# Stepwise mutation of a minibinder against arginine decarboxylase

The target was arginine decarboxylase from Candidatus Bathyarchaeota archaeon, possibly a single domain of it.

Target sequence: MSGRGGVDRLRLLPKYYLVVSGAALSPVSPLNAFDGALKAAGIHNTNLVAVSSILPRGVVHLELNREELASFFEPGEILFVVQAVRMGREGEYLSAGLMWGEGVTSNGLVVEHTSSREGPSREELEEVRREVVEALRSKFQEGVRIRGIRTKEPRFKVAEVLVPEGMYGCALVALILC

Starting binder sequence: LKKEGITKEELEELLKKYLEPDGFYFYVYDDRVYIYDPDDNGWLFDLDEDAVDFIERHLEEKAKQ

Predicted structure:
């Protein structure tokens, strides 16, 4: 089967990706807020395996509506994800974001950024949102420079939550490779 | 559409005319353009021809439907 130039090895090379996001609050614990954020994102009954930052060449973005997503994964399925997750407590404004760009002739890239700001004014909420997106851009630009790759126009997704008194919160964005 | 030398006001007019009717929203701040689609997916551009190119790509995509 394989020729002289090849080693026959197992390859887990995804052909698709999805991007999901969620945020939630819990009076009980940060981990329960995380469970709620996963539920809001539609993946609360799956197992997540973190991967770092690479989109396979030629990978196809699946843009599923809520109904399609609800039945897309089997309970207990193992999902490989690039994720941004931020948990926190009362008084914090939590943000988690991903930025990704599909490769033009190579692999693409995914970057993540999270932040927390205590006691923000209303004006500061807008500032934090912009800061997260700018940080994602800076990380993305550096990542493509280091790798010497070109990508299609990058996209981003940000999840956020302001955590009220007596609560814990979580914001997350996940890029799922499958 | 005008690309070279586009001003903040001119780009805002294009965004309002060609993207907002399709449910997009945007912010222009400090020579940055933040564009969001109806599902809150976002793009970040400088205030330049790349943002206009995005609008043109949207219009081309819409015309295929």
């Amino acid at each position: 089967m394989s020729g002289r130039g090849g080693v026959d090895r197992l390859r887990l090379l995804p052909k698709y990706y999805l991007v999901v996001s969620g945020a939630a609050l819990s009076p009980v614990s940060p981990l329960n807020a995380f469970d709620g954020a996963l539920k809001a994102a539609g993946i609360h009954n799956t197992n997540l395996v973190a991967v770092s930052s690479i989109l396979p060449r030629g990978v196809v973005h699946l843009e599923l509506n809520r109904e399609e997503l609800a039945s897309f994964f089997e309970p207990g399925e193992i999902l490989f994800v690039v994720q941004a997750v931020r948990m926190g407590r009362e008084g914090e404004y939590l943000s988690a974001g991903l930025m990704w760009g599909e490769g033009v002739t190579s692999n693409g890239l995914v970057v993540e950024h999270t932040s927390s700001r205590e006691g923000p004014s209303r004006e500061e909420l807008e500032e934090v949102r912009r800061e997260v997106v700018e940080a994602l851009r800076s990380k993305f630009q550096e990542g493509v420079r280091i790798r010497g790759i070109r990508t299609k126009e990058p996209r981003f997704k940000v999840a956020e939550v302001l955590v009220p008194e007596g609560m814990y919160g979580c914001a997350l964005v996940a890029l799922i490779l499958c | 559409l005008k690309k070279e030398g586009i001003t903040k006001e001119e780009l805002e007019e294009l965004l309002k005319k060609y993207l907002e009717p399709d449910g997009f929203y945007f912010y222009v701040y400090d020579d940055r353009v933040y564009i969001y689609d109806p599902d809150d997916n976002g793009w970040l551009f400088d205030l330049d021809e790349d943002a206009v190119d995005f609008i043109e790509r949207h219009l081309e995509e819409k015309a295929k439907q």

All structures and binding outcomes below were predicted by computation, and none was measured.

## 1. L44F

The first step changed Leu44, on the binder's third strand, which lay against Val133 and Arg137 of a target helix. With phenylalanine there, the design was far inferior to the parent sequence by the score. The model could not place the variant reliably, so no new contacts could be assigned. The rigid ring may have been harder to fit against the helix than the smaller leucine. Leu44 was retained.

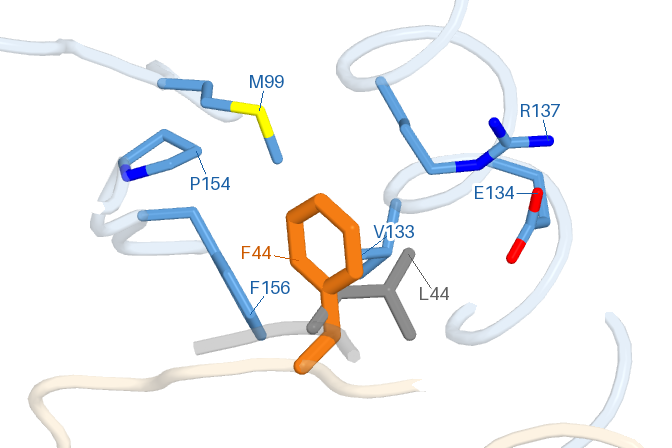
L44F near target Met99, Val133, Glu134, Arg137, Pro154 and Phe156, with the old side chain in gray, the new one in orange and target residues in blue. Only one of the repeated predictions is pictured each time, with dashes for its possible hydrogen bonds; the text goes by what most predictions agree on, which may be fewer bonds.

## 2. R32L

Arg32, in a binder loop, rested against target Glu134 and formed a salt bridge with it, but also sat near the like charge of target Arg137. The leucine variant was a better predicted binder and became the parent sequence.

Leu32 still touched Glu134, and binder Leu44 gained a contact with the same residue. Beside a helix that presents both charges, a neutral side chain probably gained more by escaping repulsion than it lost with the salt bridge.

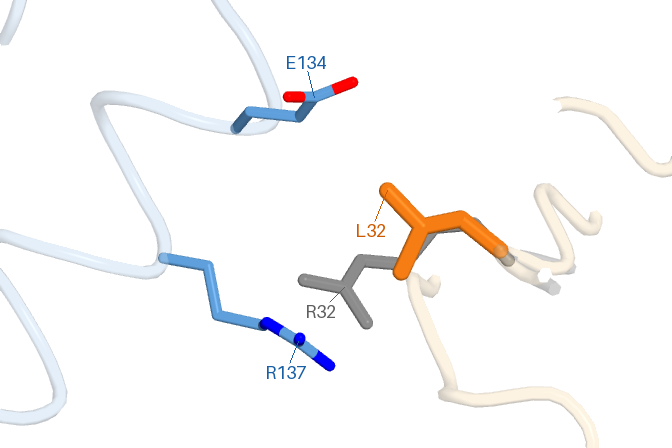
R32L beside target Glu134 and Arg137.

## 3. L32Y, Y34L and D48L

Three binder positions changed together. Leu32 had contacted target Glu134. Tyr34, on the second strand, had lain against target Arg130 and Val133 and hydrogen-bonded to Glu134, while Asp48, in the second helix, had no lasting contact with the target. By the model, the triple mutant was more likely to bind, and all three mutations were carried forward.

Tyr32 now supplied the hydrogen bond to Glu134 and leaned on both Glu134 and Arg137. Leu34 settled against target Val133 and Phe156, and Leu48 stayed off the interface. Binder Asp31 gained a salt bridge to Arg137, and binder Asn41 a hydrogen bond to target Lys157. Leu44 exchanged its contacts with Val133 and Glu134 for one with target Met99. The arrangement plausibly matched a polar ring to the charged residues and an aliphatic side chain to the nonpolar patch, although no single mutation could be credited.

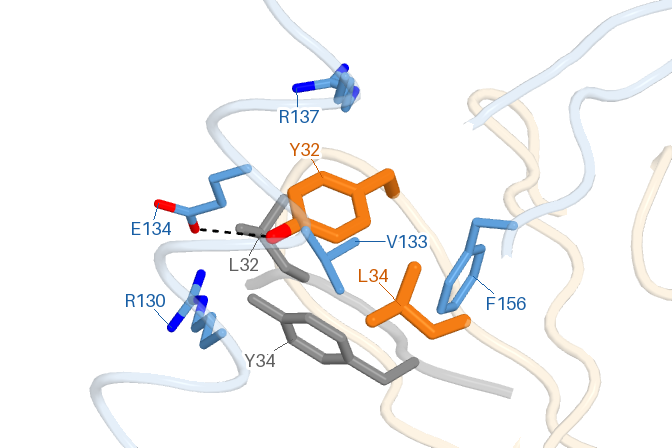
Y34L and L32Y with target Arg130, Val133, Glu134, Arg137 and Phe156.

## 4. Y29Q, Y32D and D40Q

In the parent sequence, loop residue Tyr29 lay along target Arg130, Tyr32 engaged target Glu134 and Arg137, and Asp40 on the third strand only grazed target Lys157. Mutating all three gave a much poorer predicted binder, which was discarded.

No dependable complex emerged. Two aromatic contacts with the target helix had been removed at once, and Asp32 would have brought a negative charge near Glu134. Either could have contributed, and the effect of Gln40 could not be separated.

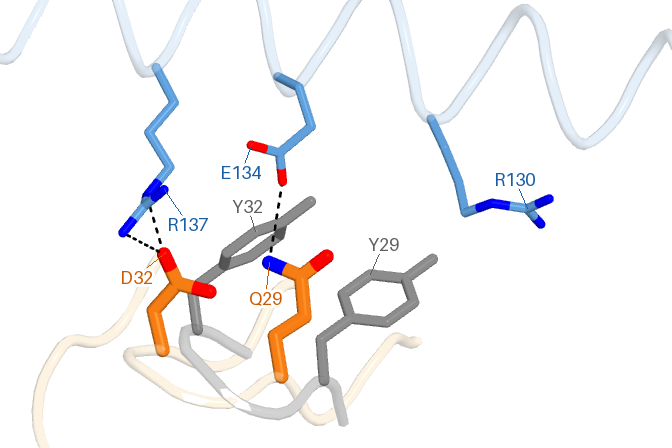
Y32D and Y29Q near target Arg130, Glu134 and Arg137.

## 5. W43T

Trp43, on the binder's third strand, rested against target Arg155. Its replacement by threonine was superior by the score and was adopted into the parent sequence.

Thr43 made only light contact with target Glu153, Pro154, Arg155 and Phe156, so its own packing did not explain the gain. Threonine is β-branched and favors an extended backbone. It may have helped this strand pair with the target strand, which the neighboring Gly42 already hydrogen-bonded at Phe156.

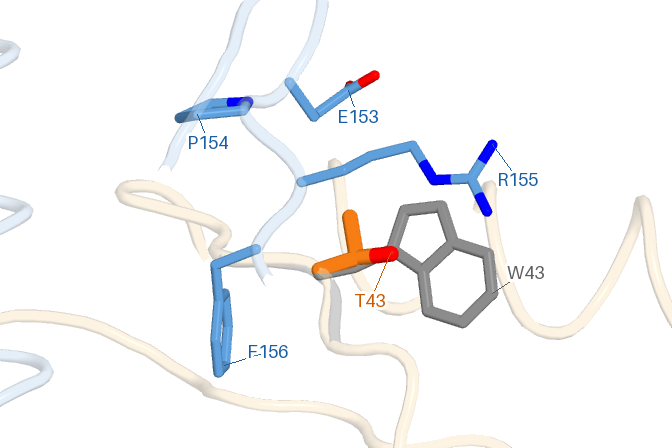
W43T alongside target Glu153, Pro154, Arg155 and Phe156.

## 6. Y36L, D39K and N41T

Tyr36, on the binder's second strand, contacted target Phe156. Loop residue Asp39 made a backbone hydrogen bond to target Lys157, and Asn41, on the third strand, also hydrogen-bonded to that lysine. The combined mutations left the design far less likely to bind, by the model, and none was kept.

Leu36 still reached Phe156, and Lys39 preserved the backbone bond. Thr41 met target Trp100 instead of bonding to Lys157, and binder Leu44 lost touch with target Met99. The missing hydrogen bond, the new positive charge near Lys157 and the smaller side chain at 36 were all plausible causes.

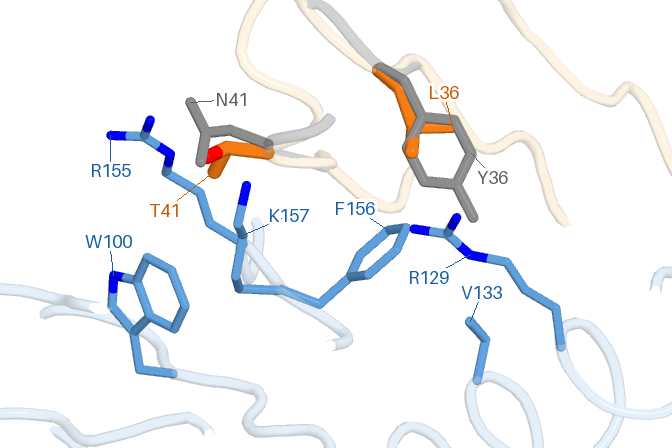
N41T and Y36L among target Trp100, Arg129, Val133, Arg155, Phe156 and Lys157.

## 7. Y27F, L44F and D50N

Tyr27, on the binder's first strand, brushed target Glu126, and Asp50, in the second helix, sat near the like charge of target Glu153. Leu44 by now nestled among target Met99, Arg137, Pro154 and Phe156, with a backbone-to-backbone hydrogen bond to Pro154. The variant was inferior by the score, by a wide margin, and the parent sequence stood.

Phe44 kept all of the leucine's contacts, Phe27 made no stable contact, and Asn50 lightly touched Glu153. Binder Arg57 gained a salt bridge to Glu153, but binder Asp46 lost its bridge to Arg137. Since L44F alone had been costly in step 1, the ring was the leading suspect, perhaps by disturbing the fit around Arg137. This step did not isolate it.

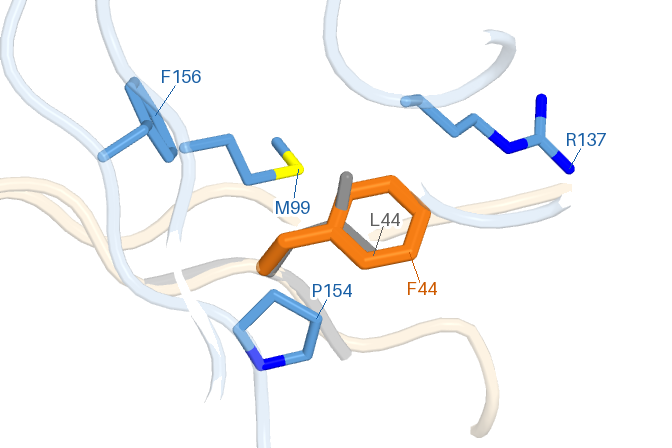
L44F surrounded by target Met99, Arg137, Pro154 and Phe156.

## 8. D31E

Asp31, in a binder loop, had only a marginal contact with target Arg137 at this stage. The glutamate variant was about level with the parent sequence by the score and was not adopted. Glu31 touched Arg137 just as lightly, suggesting that a longer reach with the same charge added little here.

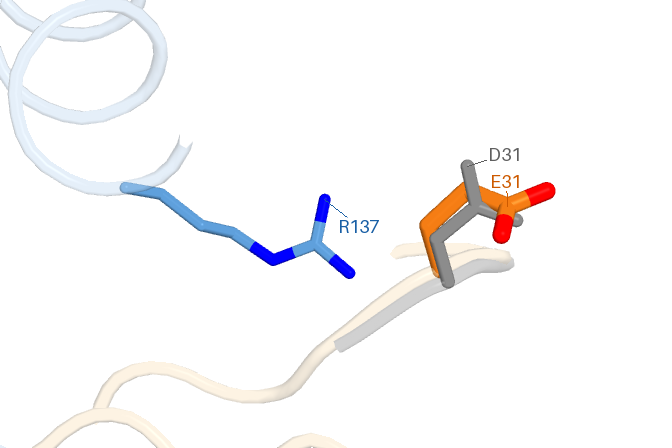
D31E next to target Arg137.

## 9. L34K, G42A and D46Y

Binder Leu34 lay against target Val133 and Phe156, Gly42 paired its backbone with that of Phe156, and loop residue Asp46 formed a salt bridge with target Arg137. The triple mutant was a far poorer predicted binder and was set aside.

Its position on the target was too uncertain for contacts to be read. Lysine would have put a charge on a nonpolar patch, alanine could have crowded the strand pairing, and tyrosine could not form the salt bridge. Their separate costs remained unknown.

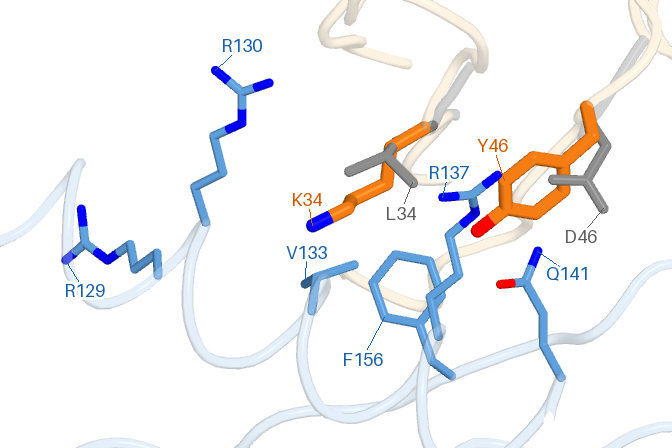
D46Y and L34K, laid onto the earlier design's pose, with target Arg129, Arg130, Val133, Arg137, Gln141 and Phe156.

## 10. F24Y, V33T and T43W

Neither Phe24, in a binder loop, nor Val33, on the second strand, touched the target consistently. Thr43 skimmed the target from Glu153 to Phe156. The model rated the variant less likely to bind, so the parent sequence was unchanged.

Tyr24 and Thr33 also stayed clear of the target. Trp43 returned to its contact with target Arg155, and binder Tyr32 gained a hydrogen bond to target Arg130. The decline agreed with the preference for threonine in step 5, although the other two mutations might have affected the binder's own fold.

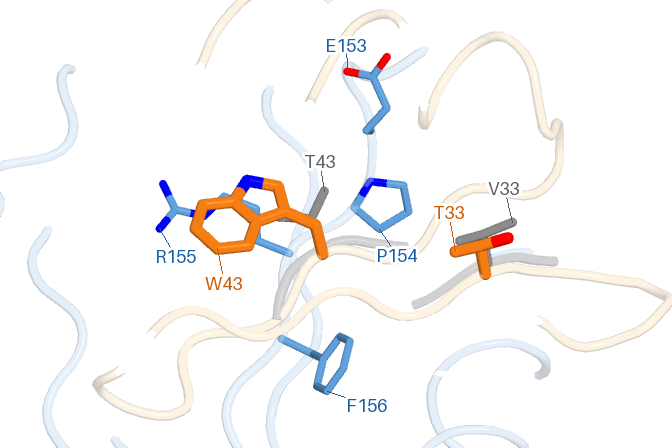
T43W and V33T, with target Glu153, Pro154, Arg155 and Phe156.

## 11. D40W

Asp40, on the binder's third strand, made glancing contact with target Lys157. Tryptophan at this position proved greatly inferior by the score and was rejected.

Trp40 touched Lys157 no more firmly, so the contacts did not account for the loss. The aspartate may have offered a favorable charge near the lysine or supported the local backbone shape. Both ideas would also fit step 4, which had removed it.

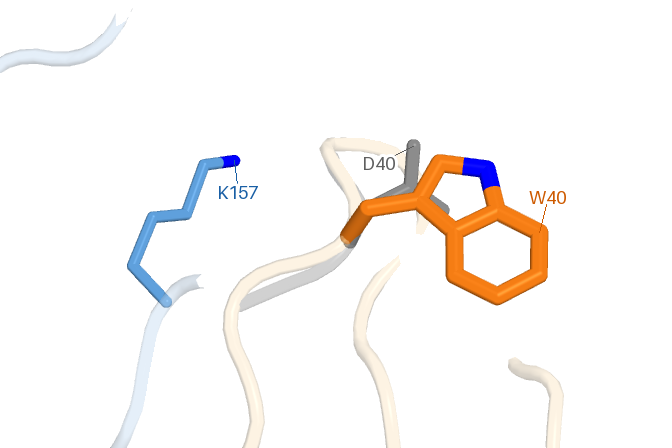
D40W beside target Lys157.

## 12. D31G, Y32E and L34V

Binder Asp31 grazed target Arg137, Tyr32 hydrogen-bonded to target Glu134 and lay against it and Arg137, and Leu34 spanned target Val133 and Phe156. Together, the mutations produced a much poorer predicted binder and were dropped.

Gly31 stayed in slight contact with Arg137. Glu32 formed a salt bridge with Arg137 but sat near the like charge of Glu134, mirroring the conflict of the original arginine. The shorter Val34 reached only Phe156. Binder Asn41 lost its bond to target Lys157, and Leu44 its contact with target Met99. Repulsion and thinner packing probably both contributed.

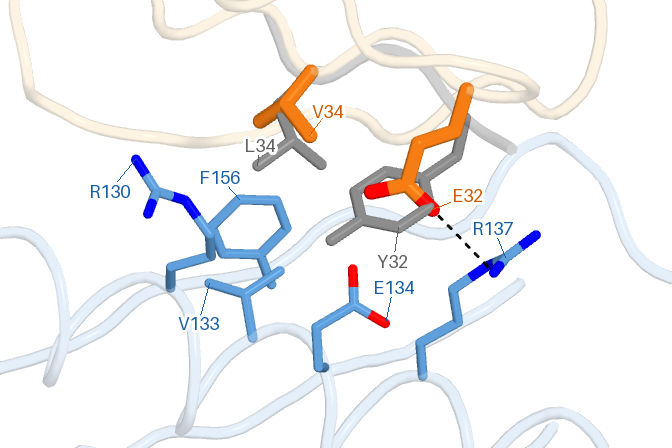
Y32E and L34V with target Arg130, Val133, Glu134, Arg137 and Phe156.

## 13. Y27I

Binder Tyr27 had a faint contact with target Glu126. With isoleucine in its place, the design was about as likely to bind, by the model, and the tyrosine was kept. Ile27 made no persistent target contact, while binder Arg57 gained a salt bridge to target Glu153. Position 27 appeared to be peripheral.

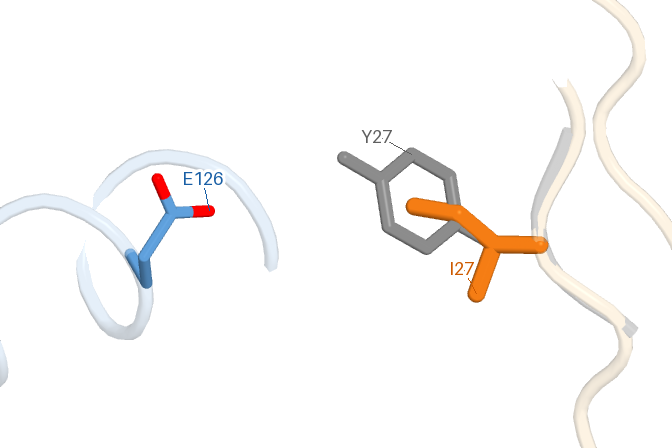
Y27I near target Glu126.

## 14. L34Y

This step restored the starting residue at binder position 34, where leucine contacted target Val133 and Phe156. The reversion was a far poorer predicted binder, and Leu34 stayed.

The model found no trustworthy placement for the variant. Tyrosine had been accommodated in the starting design, so its cost seemed to depend on context. With Tyr32 now bonding to target Glu134 and the strands paired at Pro154, there may have been neither room nor a free partner for its polar ring.

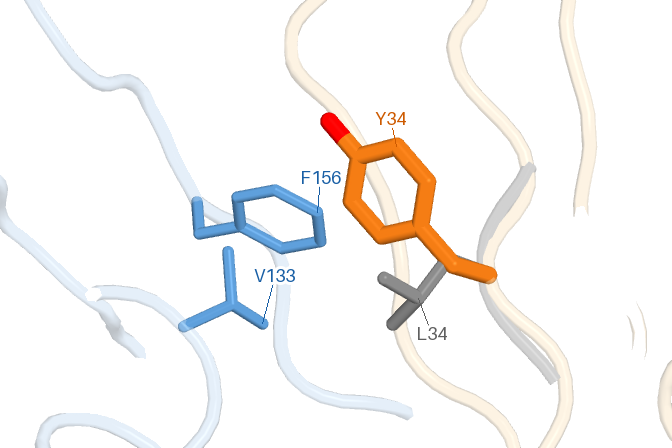
L34Y, laid onto the earlier design's pose, with target Val133 and Phe156.

## 15. D31T

Binder Asp31, at the fringe of target Arg137, was changed to threonine. The result was neither a clearly better nor a clearly poorer predicted binder, and the parent sequence was retained. Thr31 made a backbone hydrogen bond to Arg137, while binder Leu44 lost its contact with target Met99. Together with step 8, this suggested that position 31 did not need its charge.

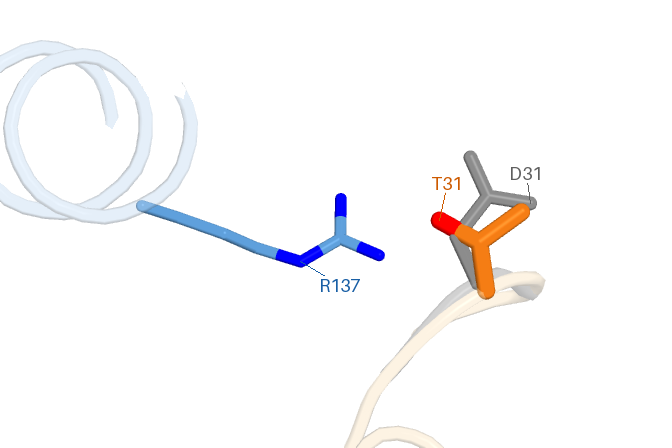
D31T next to target Arg137.

## Final design and target preferences

The best design was the one from step 5, which differed from the start by R32Y, Y34L, W43T and D48L. It was a far better predicted binder than the starting design, and its interface was modelled with confidence.

Final binder sequence: LKKEGITKEELEELLKKYLEPDGFYFYVYDDYVLIYDPDDNGTLFDLLEDAVDFIERHLEEKAKQ

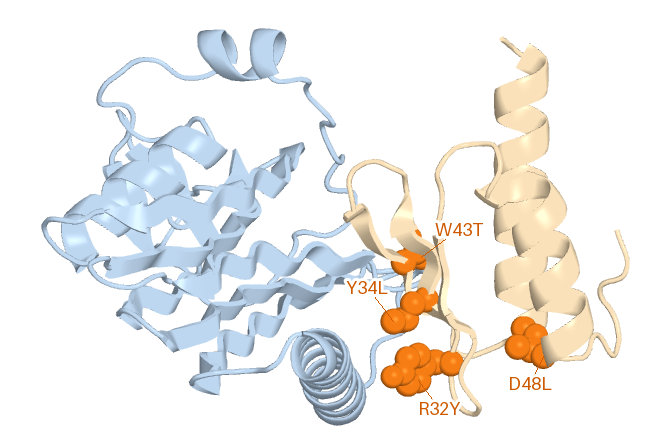
The whole final complex, with the target in pale blue, the binder in pale orange and side chains that differ from the start as orange spheres.

The predictions favored a binder that paired a strand with the target at Pro154 and Phe156, through the backbones of Leu44 and Gly42, with threonine rather than tryptophan between them. They favored leucine at binder positions 34 and 44 to cover the nonpolar surface of target Met99, Val133, Pro154 and Phe156. Binder Tyr36 added a contact with Phe156, and Phe45 lay against target Glu153.

Along the target helix, the best design used neutral aromatic residues, Tyr29 against Arg130 and Tyr32 across Glu134 and Arg137, with binder Asp46 bridging to Arg137. Binder Asp39 and Asn41 hydrogen-bonded to target Lys157, with Asp40 alongside. The support for Tyr29, Tyr36, Asp39, Asn41, Gly42 and Asp46 came only from contacts and grouped mutations, and Phe45 was never varied. Positions 27 and 31 tolerated the single mutations tried.

The predictions argued against bulky rings at binder positions 34, 40, 43 and 44. They also disfavored charge at position 32, where either sign found both a partner and a like charge on the target.